Nanobody design against a Puppervirus helix-turn-helix DNA binding domain protein

Target sequence: MTPPRARTTDPETSHFAAPDNPTRLAQRLALLRAYRGSSRPLCDADAAARAGLTSEDGAWKRCSDLRAEGLVEFVLDSHGHALKVGGPRGRLVRISRITAAGRAYLRGR

Starting nanobody, numbered sequentially along the chain: EVQLVESGGGLVQTGDSLRLSCAASGSISSNVPPAWFRQAPGKQRELVARVNRYVENEYADFAKVRFTISRDTAKQTVYLQMSSLRPEDTAVYYCAVNEDDRLYWGQGTQVTVSS

A model of the two together, with the target as the first chain:
Amino acid sequence: MTPPRARTTDPETSHFAAPDNPTRLAQRLALLRAYRGSSRPLCDADAAARAGLTSEDGAWKRCSDLRAEGLVEFVLDSHGHALKVGGPRGRLVRISRITAAGRAYLRGR
Amino acid sequence: EVQLVESGGGLVQTGDSLRLSCAASGSISSNVPPAWFRQAPGKQRELVARVNRYVENEYADFAKVRFTISRDTAKQTVYLQMSSLRPEDTAVYYCAVNEDDRLYWGQGTQVTVSS
Repeated sequence: MTPPRARTTDPETSHFAAPDNPTRLAQRLALLRAYRGSSRPLCDADAAARAGLTSEDGAWKRCSDLRAEGLVEFVLDSHGHALKVGGPRGRLVRISRITAAGRAYLRGR
Repeated sequence: EVQLVESGGGLVQTGDSLRLSCAASGSISSNVPPAWFRQAPGKQRELVARVNRYVENEYADFAKVRFTISRDTAKQTVYLQMSSLRPEDTAVYYCAVNEDDRLYWGQGTQVTVSS
């Protein structure tokens, strides 16, 4: 189990994300908007750059959170593995795109 | 480590219903949104349905009316109820989760819908 939220004592913030942290919520929304606004899938570094986040802001962790929640997804190859492409630093990186759930999440925000 | 095992596939006729199950073992958080995908011969693997936390469950257009995804978190099991099956639904059906940026797939269960 992920670190527990006190479900009986935290009704408005019983969601698995940390919605009561304004900075984290703002980072999540900025990243989602970055993915929505891109015509191409993005690696974490490019999504962070578009969202105005530095690498030291923990942008990788925020992107990972969005994937864990189904709001963003890895692009897959024909065998169901995460597609890896050449990244900004010449290493292979995984790329992601916004899901229908992610678009719906933004519409409520 | 997570292991997923699909079951419930088989040979059925057009118009039949079928319920697929995906049993998860290991350390899957009950909060991870599970999904069903399918892959027909010569085609790309495609999303069928995904359980969501914040919004309604996601369905591909072909599944929106005929299929229902659900889960039993106590049993760590995900279901796909398929109704009004058509020959074009013939595929291997996979369940999947993304836990800590690791993609886990089951081995798949074959669904074959005859005319």

Nothing was measured: all structures and effects on binding were computed.

The first variant put V55L, E58D and D101N into the starting design, the initial template, and gave a large predicted loss. Binder Val55 had rested against target Ala101, Ala104 and Tyr105, and binder Glu58 against Ala100. In CDR3, Asp101 had a salt bridge to target Arg67, hydrogen bonds to Ser64 and, through backbone, Arg94, and contact with Phe74. The variant could not be placed reliably. Asparagine lacks the charge for that salt bridge, a plausible but unisolated cause.

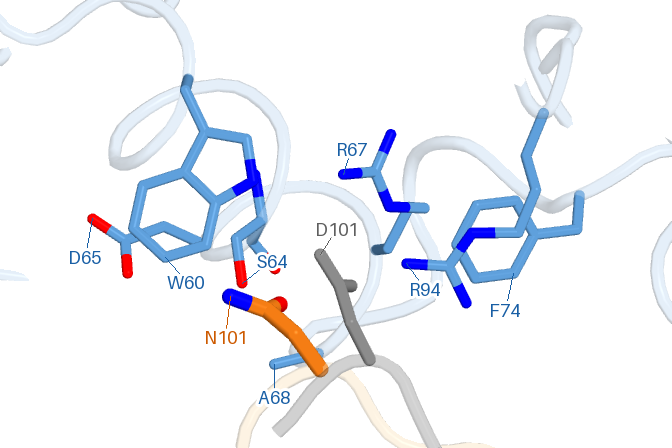
D101N laid onto the template pose near target Ser64, Arg67 and Arg94, with the old side chain gray, the new one orange and target residues blue. Here and below, any dashes link polar atoms that lie close in one sampled model; a bond that most other predictions lack is treated as absent in the text.

With S29Q, Y54S and L103Y, computed binding went down steeply and the pose became uncertain. Binder Ser29 had no lasting contact, but Tyr54 in CDR2 had hydrogen-bonded to target Glu69 and leaned on Tyr105, while binder Leu103 lay against target Phe74 and Ala82. Serine lacks tyrosine's reach and tyrosine is bulkier than leucine, so either swap could have mattered.

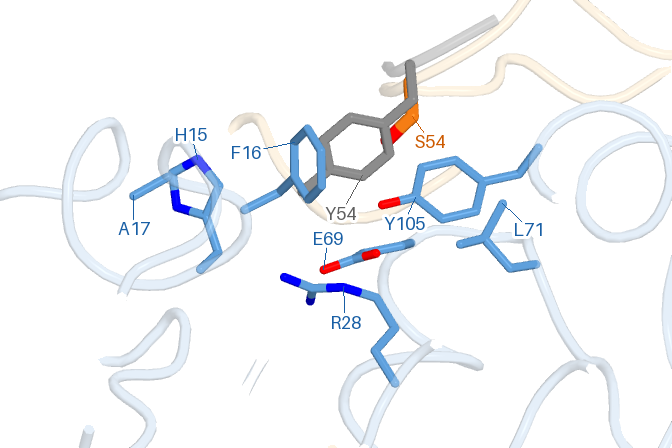
Y54S with target Glu69, Leu71 and Tyr105.

E58K alone had a strongly negative predicted effect. Binder Glu58, in CDR2, had simply rested on target Ala100, yet lysine left no dependable binding mode. That modest contact does not explain the result, though reversing the charge may have contributed.

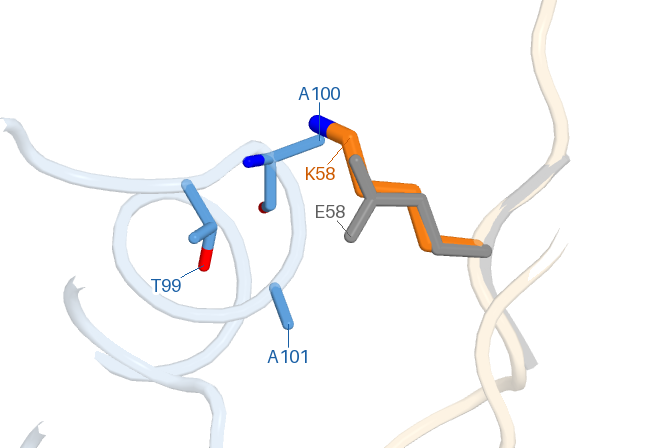
E58K overlaid on the template pose beside target Thr99, Ala100 and Ala101.

Combining R53Q, N98S and L103I brought a large predicted loss. Binder Arg53 had no persistent partner, and Asn98 only grazed target Arg67, Ala68 and Phe74. No trustworthy complex emerged. Isoleucine branches closer to the backbone than leucine and might have fitted Phe74 and Ala82 less well, but the mutations were not separated.

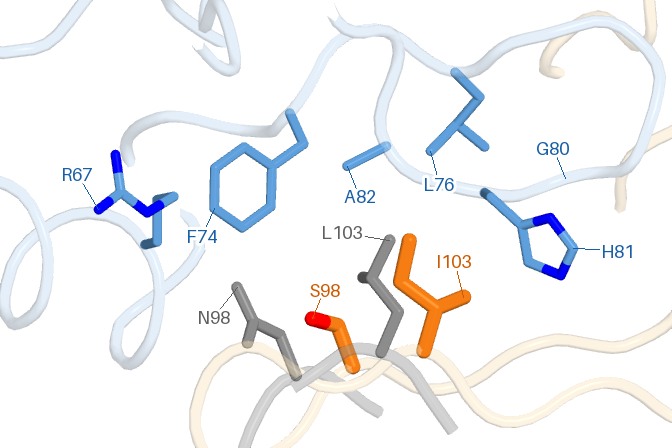
L103I and N98S with target Arg67, Phe74, Leu76 and Ala82.

L103P by itself sent computed binding sharply down. The binder's leucine had covered target Phe74 and Ala82, whereas the proline variant had no clear pose. Proline offers less nonpolar reach and constrains the backbone, so it may have both weakened that packing and distorted CDR3.

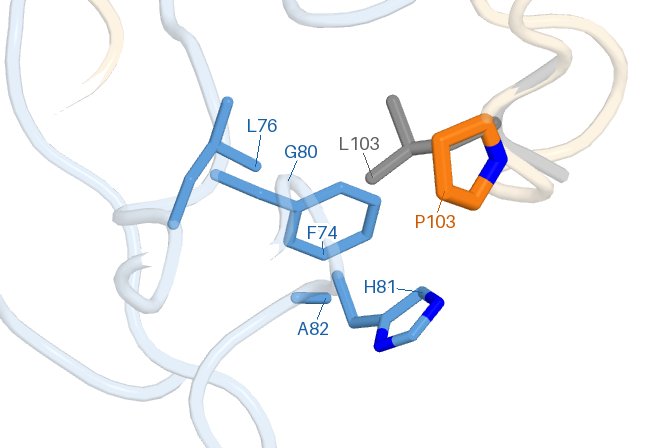
L103P superimposed on the template pose near target Phe74, Leu76 and Ala82.

For N52L, R53V and E58K together, the predicted effect was strongly negative. Binder Asn52 had only brushed target Gly70 and Ala101, Arg53 had no steady partner, and Glu58 had met Ala100. The complex could not be modelled with confidence. Since E58K did the same alone, this said little about the other two mutations.

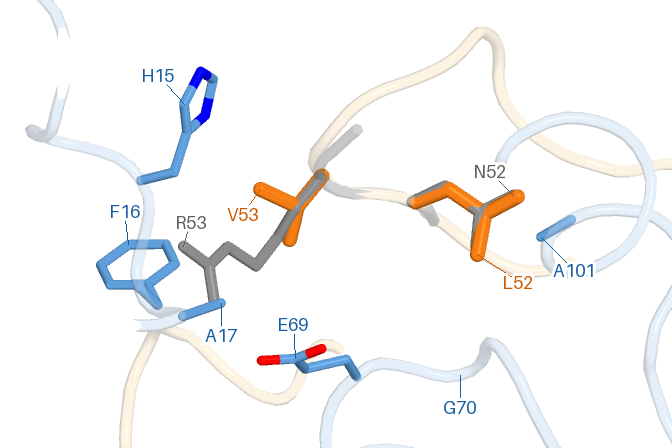
R53V and N52L laid onto the template pose near target Glu69, Gly70 and Ala101.

D101G produced a large predicted loss on its own. Glycine removed the binder carboxylate that had paired with target Arg67, along with the side chain's contacts to Ser64 and Phe74, and no reliable pose remained. The aspartate probably anchored CDR3, although glycine's flexibility could also have loosened the loop.

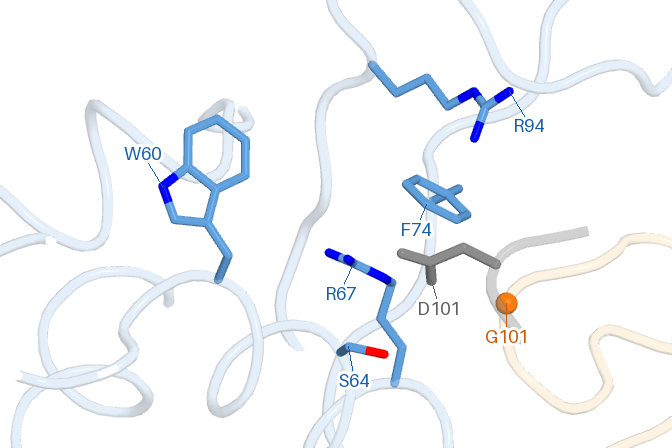
D101G with target Ser64, Arg67, Phe74 and Arg94.

Computed binding also fell far with S29L, R53W and D101S. The first two added hydrophobic bulk at binder positions with no regular target contact, while the third replaced the partner of target Arg67 with a short, neutral group. The pose was again unresolved, consistent with a need for Asp101, though the combination could not prove it.

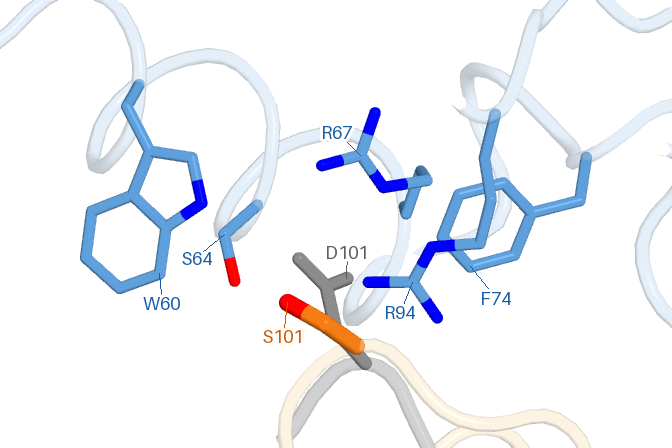
D101S overlaid on the template pose near target Ser64, Arg67 and Arg94.

N52L alone left predicted binding essentially unchanged. Where binder Asn52 had skimmed target Gly70 and Ala101, leucine settled against both. The site evidently had room for a nonpolar side chain, but closer contact brought no clear benefit, and the template kept asparagine.

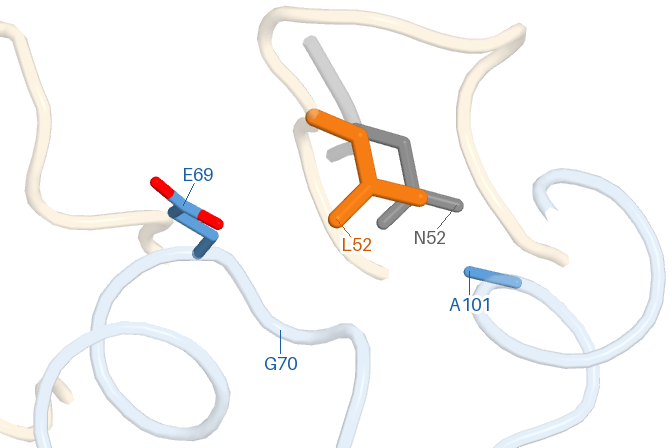
N52L beside target Glu69, Gly70 and Ala101.

V55S gave a predicted gain and became the template. Binder Val55, in CDR2, had nestled against Ala101, Ala104 and Tyr105 on a target helix; serine merely grazed Ala104. Reduced contact does not account for the gain. Neighbouring binder Tyr54 now lay against target Leu71 as well as Tyr105, so the loop may have settled differently.

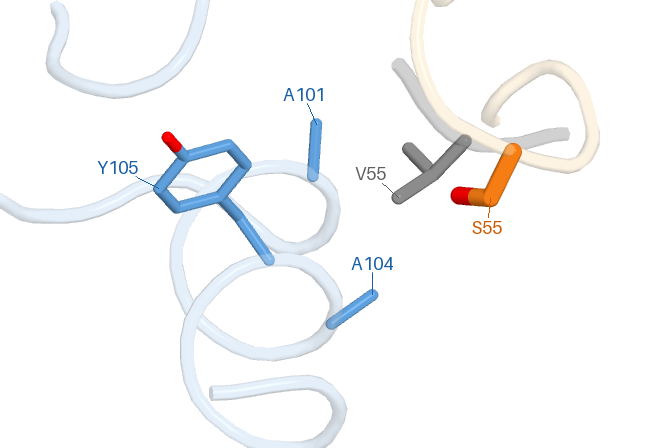
V55S with target Ala101, Ala104 and Tyr105.

On this new template, Y54R caused a large predicted loss. Binder Tyr54 had hydrogen-bonded to target Glu69 while its ring met Leu71 and Tyr105. Arginine could in principle pair with the glutamate, but no convincing pose was found. The site seems to suit a ring with a polar tip better than a flexible, charged chain.

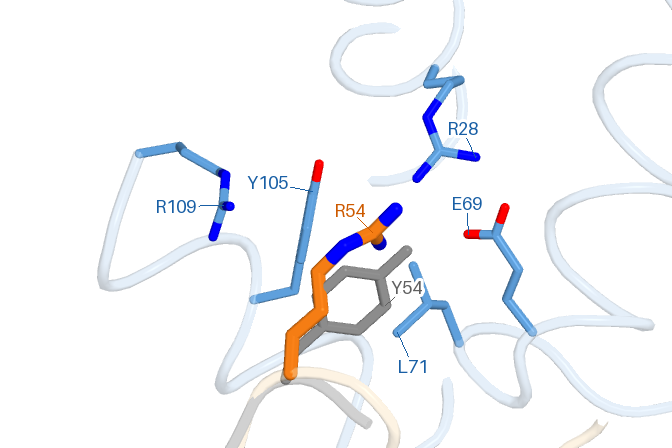
Y54R laid onto the template pose near target Arg28, Glu69, Leu71 and Tyr105.

The predicted effect of V32D was strongly negative. Binder Val32, in CDR1, had made only glancing contact with target Ala68, yet the aspartate variant could not be positioned reliably. So light a contact explains little; the new charge may have disturbed the loop or been repelled by target Glu69.

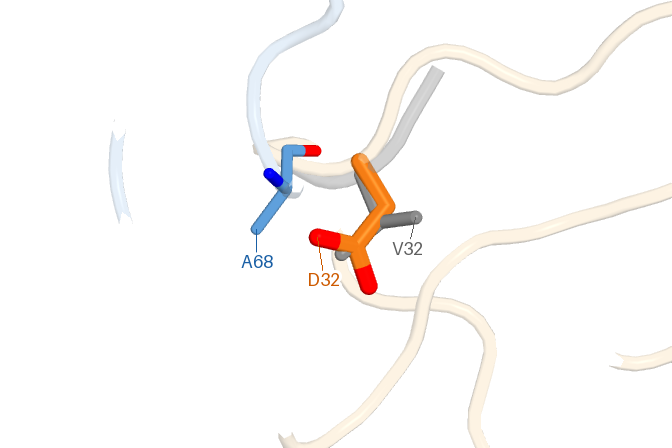
V32D superimposed on the template pose beside target Ala68.

P33A, P34M and L103D together drove computed binding far down. In CDR1, Pro33 had rested on target Glu69, and Pro34 had no stable contact. The variant lacked a credible pose. Putting a charge where binder Leu103 had met nonpolar Phe74 and Ala82 was a likely cause, though replacing both prolines could also have reshaped CDR1.

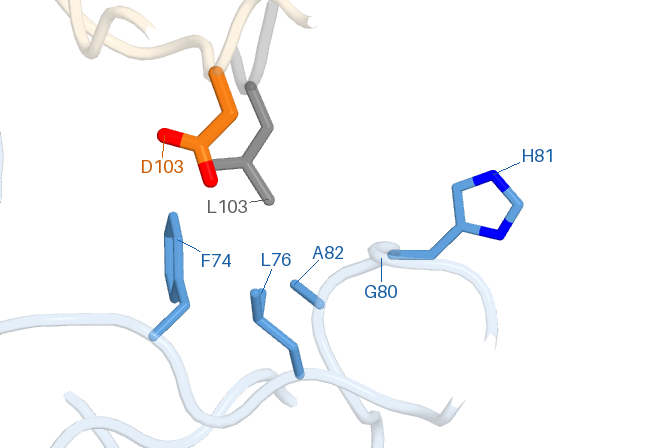
L103D overlaid on the template pose near target Phe74, Leu76 and Ala82.

D101Q led to a large predicted loss. Glutamine can still form hydrogen bonds, but it is longer than the binder's aspartate and cannot make its salt bridge to target Arg67. The binding mode became uncertain. With the glycine result, this suggested that the site needs a short acidic group and that polarity alone is insufficient.

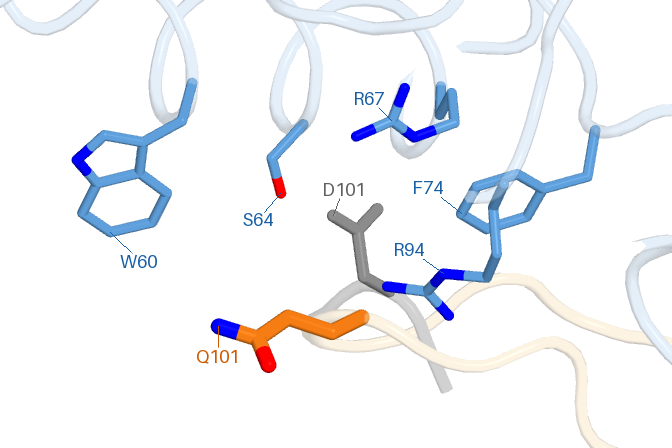
D101Q laid onto the template pose near target Ser64, Arg67 and Arg94.

With E58Y, computed binding went down heavily. An aromatic ring replaced the binder glutamate next to target Ala100, and no dependable pose survived. Both lysine and tyrosine had now been poorly tolerated, so glutamate's charge or shape may matter, for reasons its contact does not reveal.

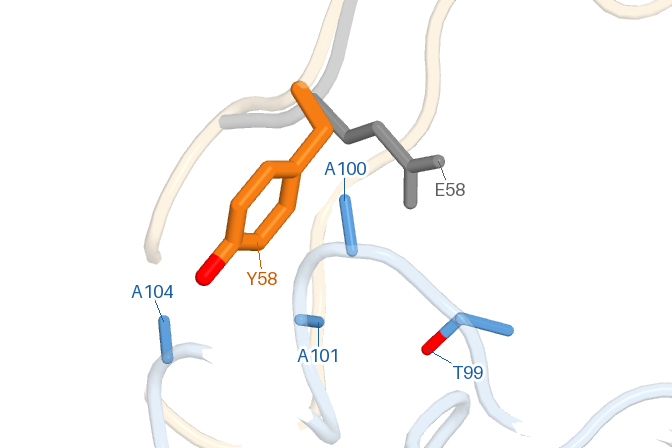
E58Y superimposed on the template pose beside target Thr99, Ala100 and Ala104.

A variant carrying P33A, Y54R and E58Y showed a large predicted loss. It altered the binder side chains facing target Glu69, Leu71, Tyr105 and Ala100, and could not be placed with confidence. Y54R and E58Y had each been enough for such a loss, so P33A could not be judged here.

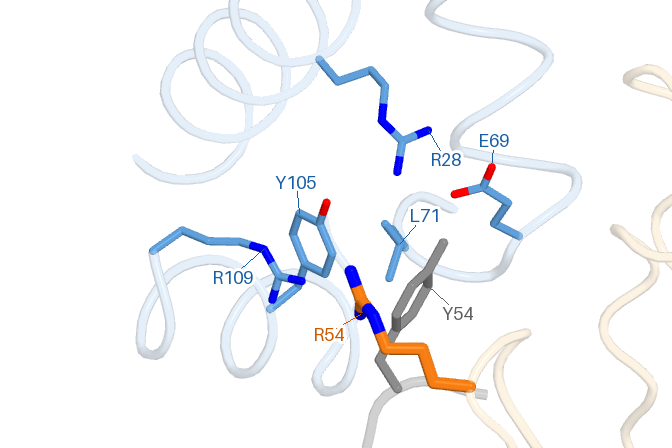
Y54R overlaid on the template pose near target Glu69, Leu71 and Tyr105.

P33A, R53K and S55V yielded a predicted gain, and all three entered the template. Binder Ala33 kept proline's contact with target Glu69 and added a backbone-to-backbone hydrogen bond with Ala68, plausibly because alanine has the amide hydrogen that proline lacks. Lys53, like the arginine before it, had no steady partner. The restored Val55 again met target Ala101, Ala104 and Tyr105. Elsewhere, binder Asn52 gained a hydrogen bond to the Glu69 backbone, and Tyr54 lost contact with Leu71. No single mutation could be credited, particularly as serine had earlier outperformed valine at position 55.

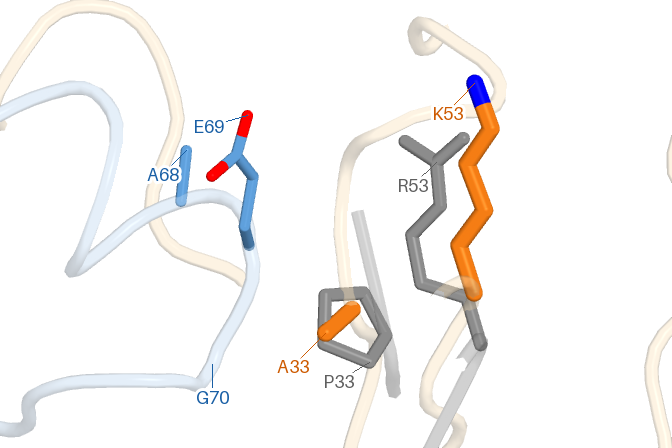
P33A and R53K with target Ala68, Glu69 and Gly70.

A33H had a strongly negative predicted effect. Binder His33 retained alanine's backbone bond with target Ala68 and its contact with Glu69, and even added a hydrogen bond to the Glu69 backbone. These contacts do not explain the loss; the larger, polar ring may have been costly to accommodate.

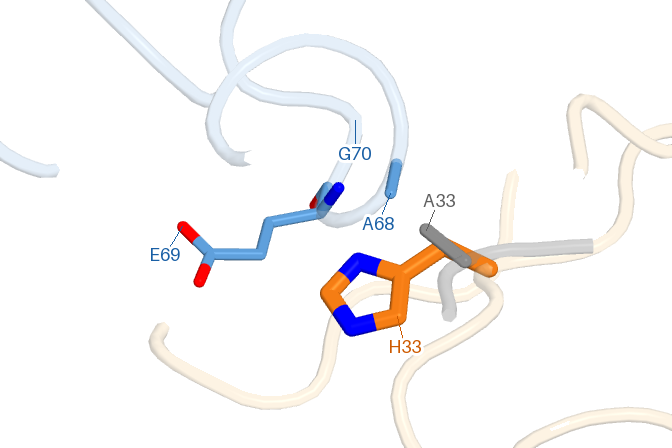
A33H beside target Ala68, Glu69 and Gly70.

The best design overall was therefore the template carrying P33A and R53K, with position 55 back at its original valine. It had a confidently modelled interface and a large predicted gain over the start.

Final nanobody sequence: EVQLVESGGGLVQTGDSLRLSCAASGSISSNVAPAWFRQAPGKQRELVARVNKYVENEYADFAKVRFTISRDTAKQTVYLQMSSLRPEDTAVYYCAVNEDDRLYWGQGTQVTVSS

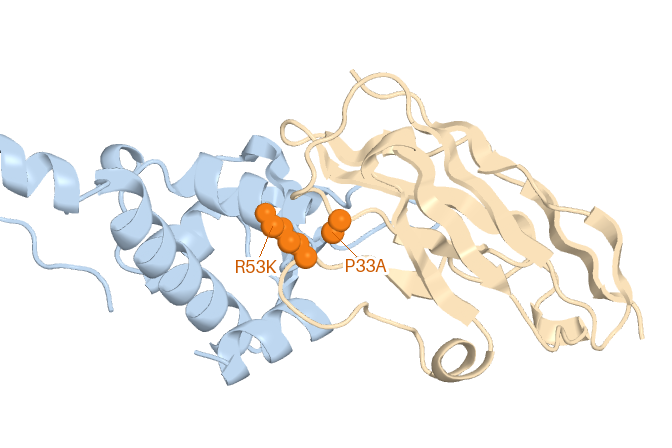
The whole final complex, with the target pale blue, the binder pale orange and side chains that differ from the start as orange spheres.

For this target, the predictions favor a short acid at binder position 101, where aspartate ended up forming salt bridges with target Arg67 and Arg94. They favor leucine at 103 against target Phe74, tyrosine at 54 between Glu69 and Tyr105, and glutamate at 58 beside Ala100. At 33, the best design used a small residue whose backbone could bond to target Ala68. Binder position 52 accepted asparagine or leucine, and 55 took serine or valine depending on context.

Other modelled contacts were never varied and are sensible to preserve: binder Arg50 paired with target Glu73, and framework residues Phe37, Gln39, Gln44, Arg45 and Trp105 met the target loop holding Leu76, Ser78 and Gly80. The predictions argue against removing the charge at binder position 101, and against proline at 103, arginine at 54, lysine or tyrosine at 58, aspartate at 32 and histidine at 33. They favor keeping the established charge pairs and close fits over adding contacts, which did not by itself raise computed binding.